Side-chain replacements in a minibinder for a mycobacterial protein

The target is an MPT63-like domain-containing protein from Mycobacterium kyorinense.

Target sequence: MKFTATTVKTGIGAAAIAAASVFGAPMASAAPPSIQGFGTSQQLVDGPLVTDYTVSNLQPSDMVIPGYTPKGHLYQADLTAKSDSGTVTPVVSDFNARAANGETYRVIDTSPVPNGISPAPIVQGQQSSGKVYFDVTGAPPNGVVYNDGVQDVLIWTSNA

Starting binder sequence: MLRYRIEREREGDRYRFRLYLDPDGEPPIMYIPMPVEPDEDSRDRLRRALRQFFRIYRAYRRRQ

Backbone model:
Amino acid sequence: MKFTATTVKTGIGAAAIAAASVFGAPMASAAPPSIQGFGTSQQLVDGPLVTDYTVSNLQPSDMVIPGYTPKGHLYQADLTAKSDSGTVTPVVSDFNARAANGETYRVIDTSPVPNGISPAPIVQGQQSSGKVYFDVTGAPPNGVVYNDGVQDVLIWTSNA
Amino acid sequence: MLRYRIEREREGDRYRFRLYLDPDGEPPIMYIPMPVEPDEDSRDRLRRALRQFFRIYRAYRRRQ
Repeated sequence: MKFTATTVKTGIGAAAIAAASVFGAPMASAAPPSIQGFGTSQQLVDGPLVTDYTVSNLQPSDMVIPGYTPKGHLYQADLTAKSDSGTVTPVVSDFNARAANGETYRVIDTSPVPNGISPAPIVQGQQSSGKVYFDVTGAPPNGVVYNDGVQDVLIWTSNA
Repeated sequence: MLRYRIEREREGDRYRFRLYLDPDGEPPIMYIPMPVEPDEDSRDRLRRALRQFFRIYRAYRRRQ
């Protein structure tokens, strides 16, 4: 069998990263993340499921999260998840804040947060909006990253 | 009697977990990729994603 590899430039812009090949071309592990400015909609494609994510308003927060004492300074951002295809579940733990020096701060998902985005599935054509929070113990973040546990997939940044 | 379904499939150099609210249901409500040789960060992310799934599952079962 002949293996055909195609290098595909994907995912700079508003579009989600999409890479597919019949013969197992390197797709997700080698693909660069899609990087856009805050407020831009970006797609996550996961087989038949397509989710549009928009992250905006990354900023310091004076919110009090019941049961959580920040170790550093709390930051918040607004997140909208919309189902373009299928019933999609926003994987809240995949969101991170990131500083210019590479420091990364995981979303606070250990307990309910005020005005937090619902973790429930979203029926096709519907959307869910809410806040995500980060405990910033180091350099101030200038971006939010969707990392699927293997790689960075989507990035929203002030430097786009 | 009431059960969920989790399937693991290998896709090249990674696994993909498919999480279903019913044993015979389609499609999955959540996909979780995982390196074939995960480090602690990858395992922790899987645990957090599974925690979210089971919160959804418990709410789903209450409505059945």

All structures and binding outcomes described here are computed rather than measured.

What happens when the binder's tyrosine 4 changes to glutamine and phenylalanine 17 to leucine? Prediction: The pair is neutral, so the starting design remains the running best. Neither position, one in a loop and one in the second strand, holds a steady target contact before or after. As the pose shifts, binder Pro27 meets target Pro48, while binder Arg48 loses its hydrogen bond to the backbone of target Val107.

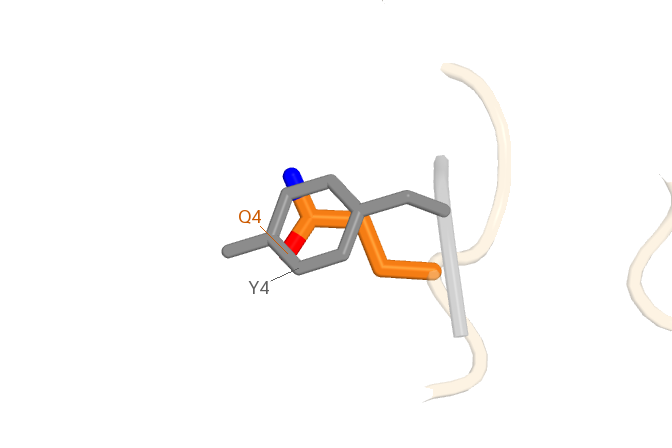
Tyrosine 4 to glutamine, with old side chains gray, new ones orange and target residues blue throughout the close-ups, though here no target residue is near enough to draw. The close-ups each come from a single predicted structure, whose polar contacts are dashed; the text goes by what most predictions agree on, which may be fewer bonds.

How does the binder fare with proline 28 to alanine and leucine 46 to isoleucine? Prediction: It ranks lower and is set aside. Loop position 28 only grazes target Thr87 in either form, and helix position 46 has no lasting contact. The pose moves, but the contacts do not explain the loss.

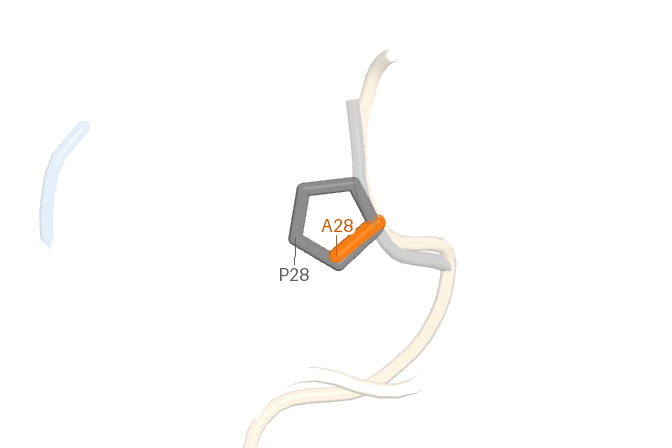
Proline 28 to alanine, with no target residue close enough to show.

What follows from arginine 14 to histidine with isoleucine 56 to leucine? Prediction: A large loss, with no reliable pose. In the running best, the binder's strand residue Arg14 lies against target Val150 and hydrogen-bonds to Gln151, while its helix residue Ile56 rests on target Pro119, Ala120 and Pro121. Histidine has less reach and leucine branches differently, so either could spoil the fit.

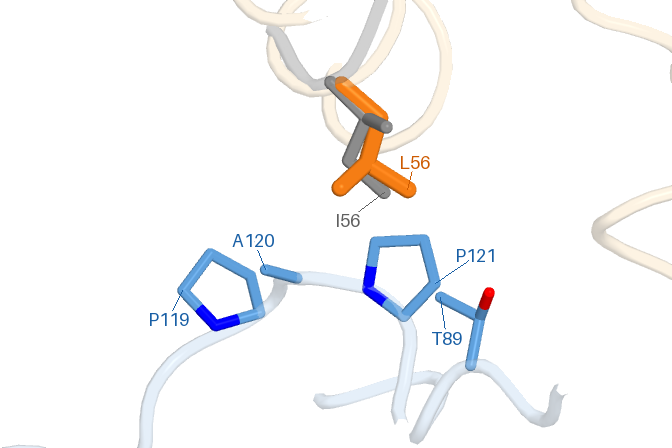
Isoleucine 56 to leucine, overlaid on the earlier pose beside target Thr89, Pro119, Ala120 and Pro121.

What about methionine 34 to tryptophan and glutamine 52 to leucine? Prediction: The design is far less likely to bind, by the model, and finds no convincing placement. Binder Met34, in the third strand, only brushes target Val150. Binder Gln52, on the helix, hydrogen-bonds to the target backbone at Pro90, Val92 and Pro119. Leucine cannot make those bonds, a plausible cause, although the bulky tryptophan may contribute.

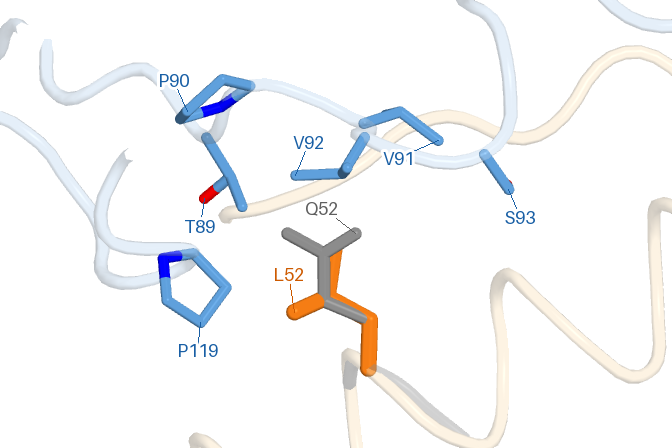
Glutamine 52 to leucine, overlaid on the earlier pose near target Pro90, Val92 and Pro119.

What is the effect of arginine 48 to glutamate and arginine 51 to methionine? Prediction: The pair is strongly deleterious, leaving the pose uncertain. Both helix arginines form salt bridges with target Asp109. Binder Arg48 also lies against target Ser93 and Arg106 and bonds to the Val107 backbone. Removing both positive charges and putting an acid near Asp109 probably turns attraction into repulsion.

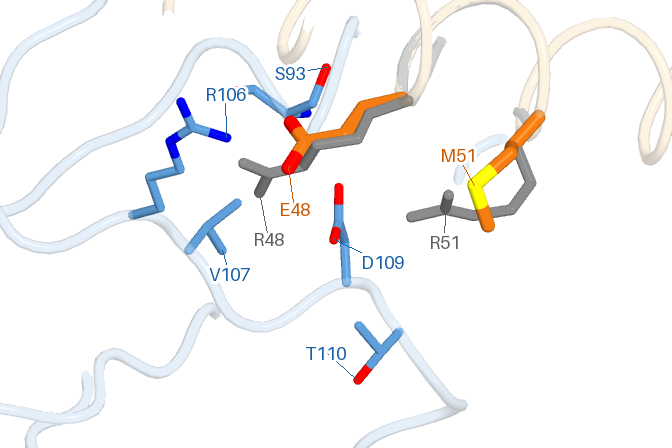
Arginine 48 to glutamate and arginine 51 to methionine, overlaid on the earlier pose near target Ser93, Arg106, Val107 and Asp109.

How do tyrosine 31 to phenylalanine and proline 33 to leucine compare with the running best? Prediction: They bring a gain, and both carry forward in the new running best. In the binder's third strand, Phe31 keeps the tyrosine's packing against target Asp46 and Leu49, so the hydroxyl seems dispensable. Leu33 touches target Asp148 but gives up the proline's contact with Val150, and binder Ser42 loses its bond to the backbone of target Gly149. Leucine may suit a strand better than proline, but the contacts do not account for the gain, and neither replacement can be credited alone.

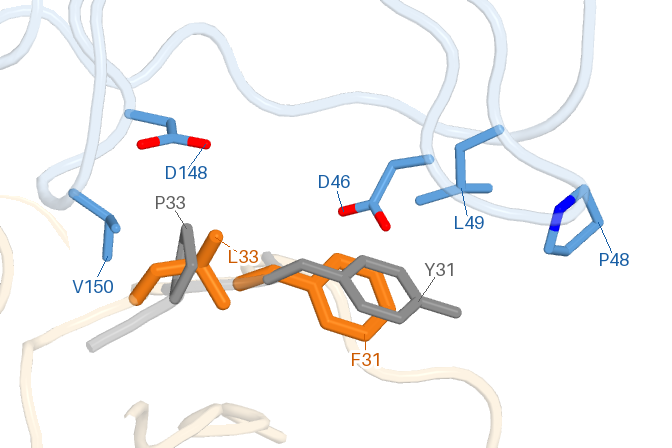
Tyrosine 31 to phenylalanine and proline 33 to leucine, with target Asp46, Pro48, Leu49, Asp148 and Val150.

What comes of serine 42 to asparagine and alanine 49 to glycine, both on the helix? Prediction: The design ranks about level, and the running best stays. Binder Asn42 reaches the backbone of target Gly149 with a hydrogen bond, and binder Arg45 picks up target Asn96 and Asn147. Binder Ala49 lightly touches target Val91 and Ser93, whereas glycine brushes only Ser93. Glycine's tendency to loosen helices may offset the added contacts.

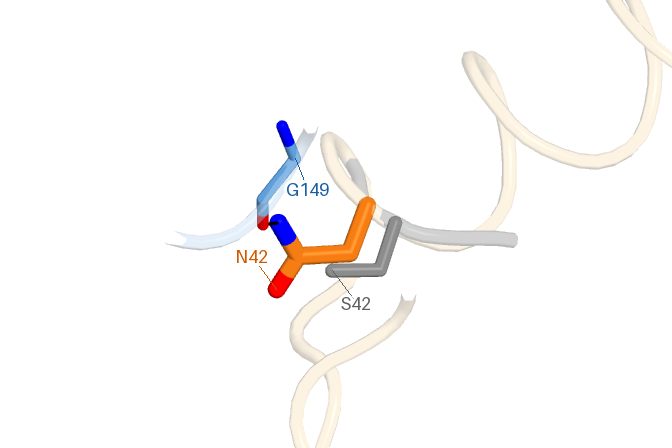
Serine 42 to asparagine beside target Gly149.

Where does leucine 33 to asparagine with glutamine 52 to lysine leave the binder? Prediction: It ranks far lower, without a dependable pose. Asparagine puts a polar group where binder Leu33 leans on target Asp148. Lysine can donate hydrogen bonds but, unlike glutamine's amide, cannot accept them, so it may be a poor match for the target backbone around Val92.

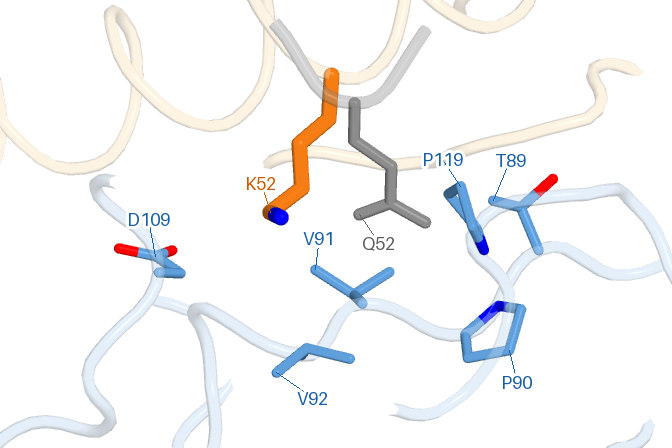
Glutamine 52 to lysine, with target Pro90, Val91, Val92, Asp109 and Pro119.

What if arginine 48 becomes methionine and glutamine 52 becomes leucine? Prediction: The change is highly unfavorable, and no trustworthy pose emerges. These greasy side chains can form neither binder Arg48's salt bridge to target Asp109 nor the bonds both original residues make to the target backbone. Nonpolar bulk appears to be no substitute here.

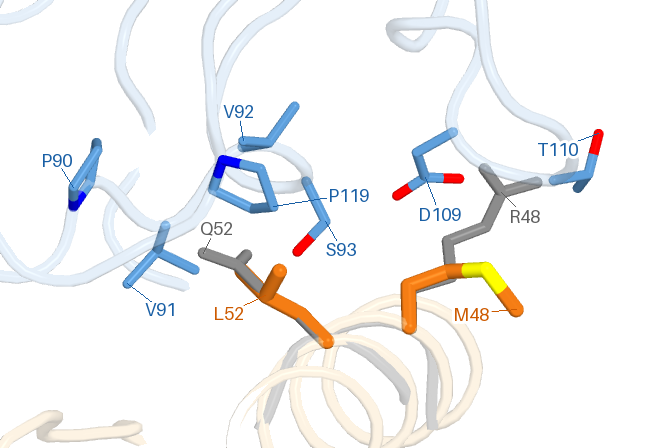
Glutamine 52 to leucine and arginine 48 to methionine, overlaid on the earlier pose near target Pro90, Val92, Ser93, Asp109 and Pro119.

How does the model treat alanine 49 to tyrosine with arginine 51 to alanine? Prediction: As a large loss. Binder Tyr49 presses on target Val91, Ser93 and Asp94 and hydrogen-bonds to Asp94, while position 51 gives up what is by now a faint touch on target Asp109. The pose shifts, costing binder Gln52 its bond to target Val92 and binder Ile56 its contact with target Ala120. The ring may wedge the helix out of place despite its own new contacts.

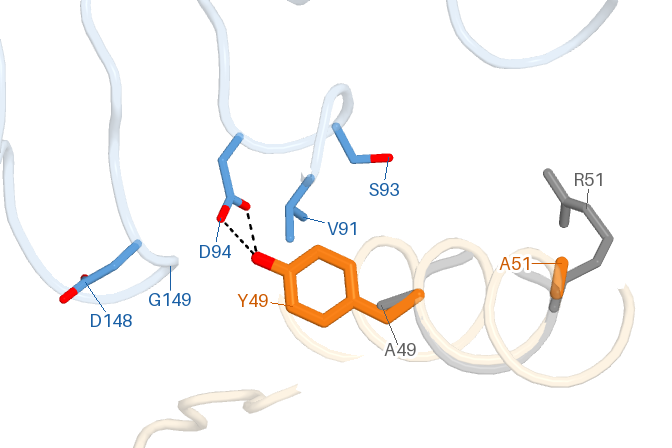
Alanine 49 to tyrosine and arginine 51 to alanine, with target Val91, Ser93, Asp94, Asp148 and Gly149.

What results from arginine 16 to tyrosine and alanine 49 to valine? Prediction: Binding becomes much less likely. The binder's strand position 16 trades a salt bridge with target Asp46 for packing on Phe23. Binder Val49 meets target Val91, but in the altered pose binder Arg48 leaves target Ser93. The lost charge pair, crowding at position 49, or both could be responsible.

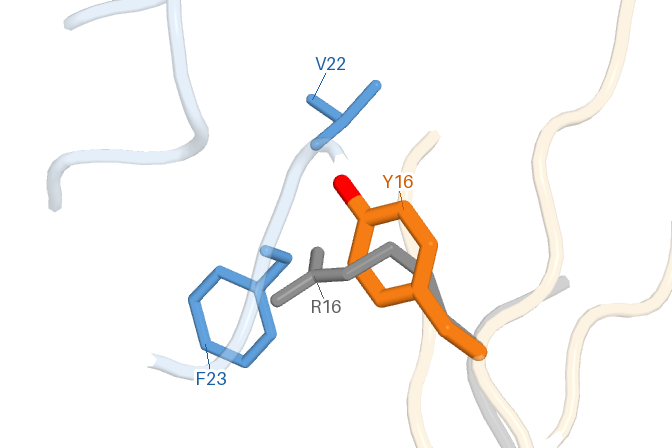
Arginine 16 to tyrosine near target Val22 and Phe23.

And aspartate 41 to glutamate with alanine 49 to methionine? Prediction: The design ranks far below the running best. Binder Asp41 forms a salt bridge with target Arg106, which the longer glutamate hardly reaches. Binder Met49 settles on target Val91, but the pose moves, binder Met30 loses Val91, and binder Asp44 loses its own bridge to Arg106. Extra bulk at position 49 may again displace the helix, though the acid replacement could matter as much.

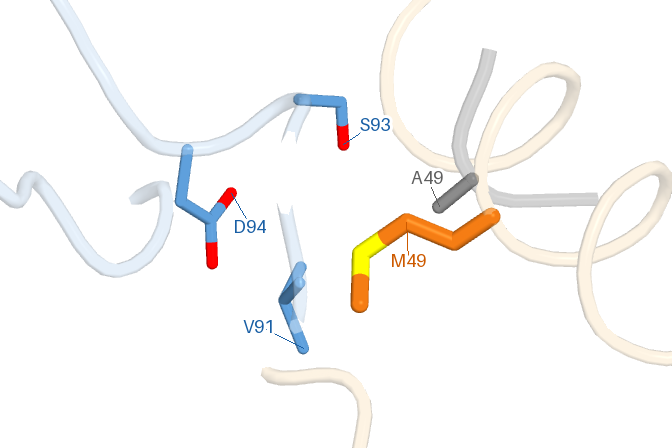
Alanine 49 to methionine facing target Val91, Ser93 and Asp94.

What do leucine 33 to phenylalanine and glutamine 52 to arginine do? Prediction: They are strongly deleterious, and the binder cannot be placed with confidence. Phenylalanine enlarges the side chain facing target Asp148. Arginine is a good hydrogen-bond donor, but it is longer than glutamine and charged, and may not fit the backbone site at target Pro90, Val92 and Pro119.

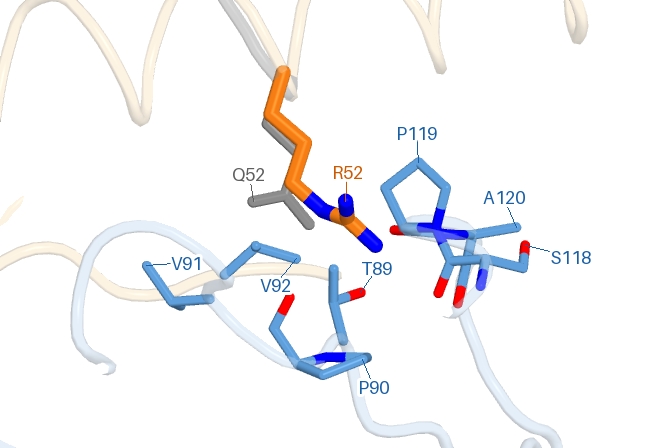
Glutamine 52 to arginine, overlaid on the earlier pose near target Pro90, Val92, Ser118 and Pro119.

What is the outcome of aspartate 13 to glutamate and glutamine 52 to tyrosine? Prediction: A steep loss, with no well-defined pose. Binder Asp13 sits in a loop without a steady target contact, and its replacement is mild. Suspicion therefore falls on position 52, where a rigid ring is unlikely to reproduce the amide's bonds to the target backbone.

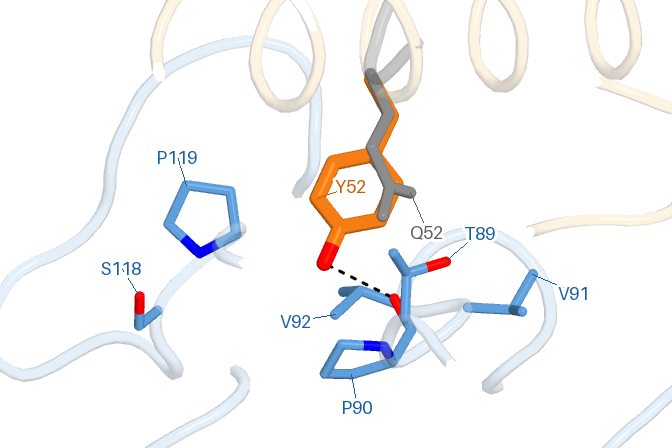
Glutamine 52 to tyrosine among target Thr89, Pro90, Val92 and Pro119.

How does the design respond to isoleucine 56 to glutamine and arginine 63 to glutamine? Prediction: The pair is very unfavorable. Helix position 63 makes no regular target contact either way. In a shifted pose, binder Gln56 touches target Pro119 and Ala120, whereas isoleucine covers Ala120 and Pro121. A polar amide probably suits this nonpolar patch less well than a compact, branched hydrocarbon.

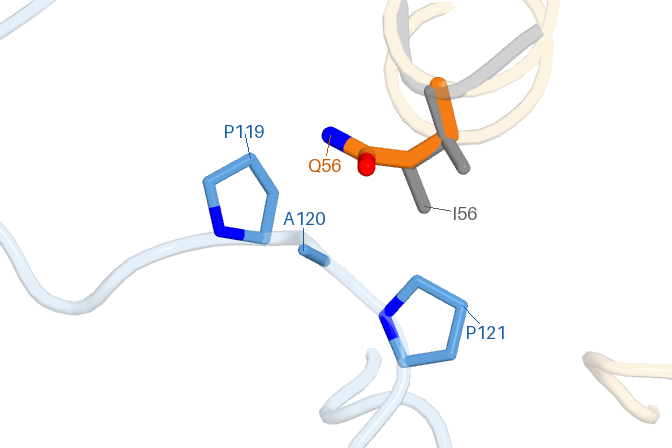
Isoleucine 56 to glutamine against target Pro119, Ala120 and Pro121.

What happens with valine 36 to proline and phenylalanine 54 to glutamate? Prediction: The pair is beneficial, and both replacements enter the running best. The binder's loop position 36 has no steady target contact before or after, and helix position 54 goes from none to a faint touch on target Ile12. The pose shifts, and binder Asp44 stops packing against target Arg106 but keeps the salt bridge. Proline may stiffen the loop, but these contacts leave the gain unexplained.

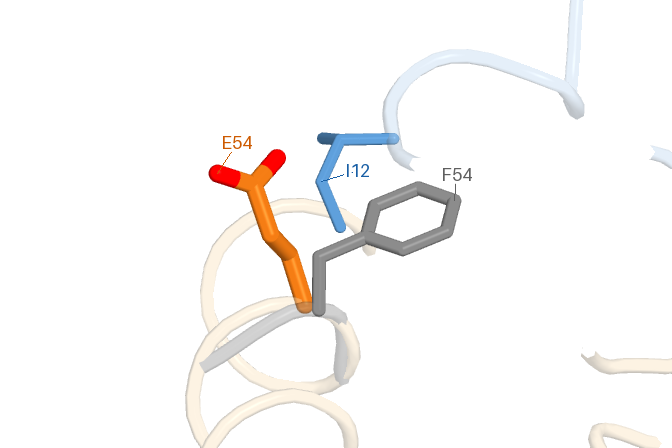
Phenylalanine 54 to glutamate near target Ile12.

This design is the best overall and ranks far above the start, with a confidently predicted interface. It carries tyrosine 31 to phenylalanine, proline 33 to leucine, valine 36 to proline and phenylalanine 54 to glutamate.

Final binder sequence: MLRYRIEREREGDRYRFRLYLDPDGEPPIMFILMPPEPDEDSRDRLRRALRQFERIYRAYRRRQ

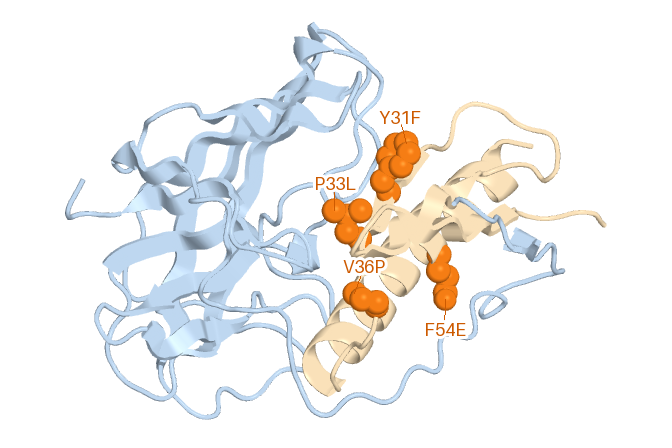
The final complex, with the target pale blue, the binder pale orange and side chains that differ from the start as orange spheres.

What does this target want from a binder? Since every replacement came paired with another, the lessons are inferences. On the binder's helix, the predictions favor glutamine at 52, bonded to the target backbone at Pro90, Val92 and Pro119, and isoleucine at 56 on the Pro119 to Pro121 patch. They also favor matched charges: binder Arg48 with target Asp109, binder Arg45 with target Asp94, and binder Asp41 and Asp44 with target Arg106.

Along the binder's strands, the favored design pairs Arg16 with target Asp46 and lays Arg14 on target Val150. Nonpolar binder residues supply the rest: Ile29 bonds through its backbone to target Thr89, Met30 covers target Thr89 and Val91, Phe31 meets target Leu49, and Leu33 meets target Asp148. In the final pose, binder Tyr4 also reaches target Ala14, and binder Phe17 and Leu50 rest on target Ile17.

The predictions argue against replacing binder Gln52, removing the charge at 48, altering Ile56, or putting anything larger than alanine at 49, even when the larger side chain makes contacts of its own.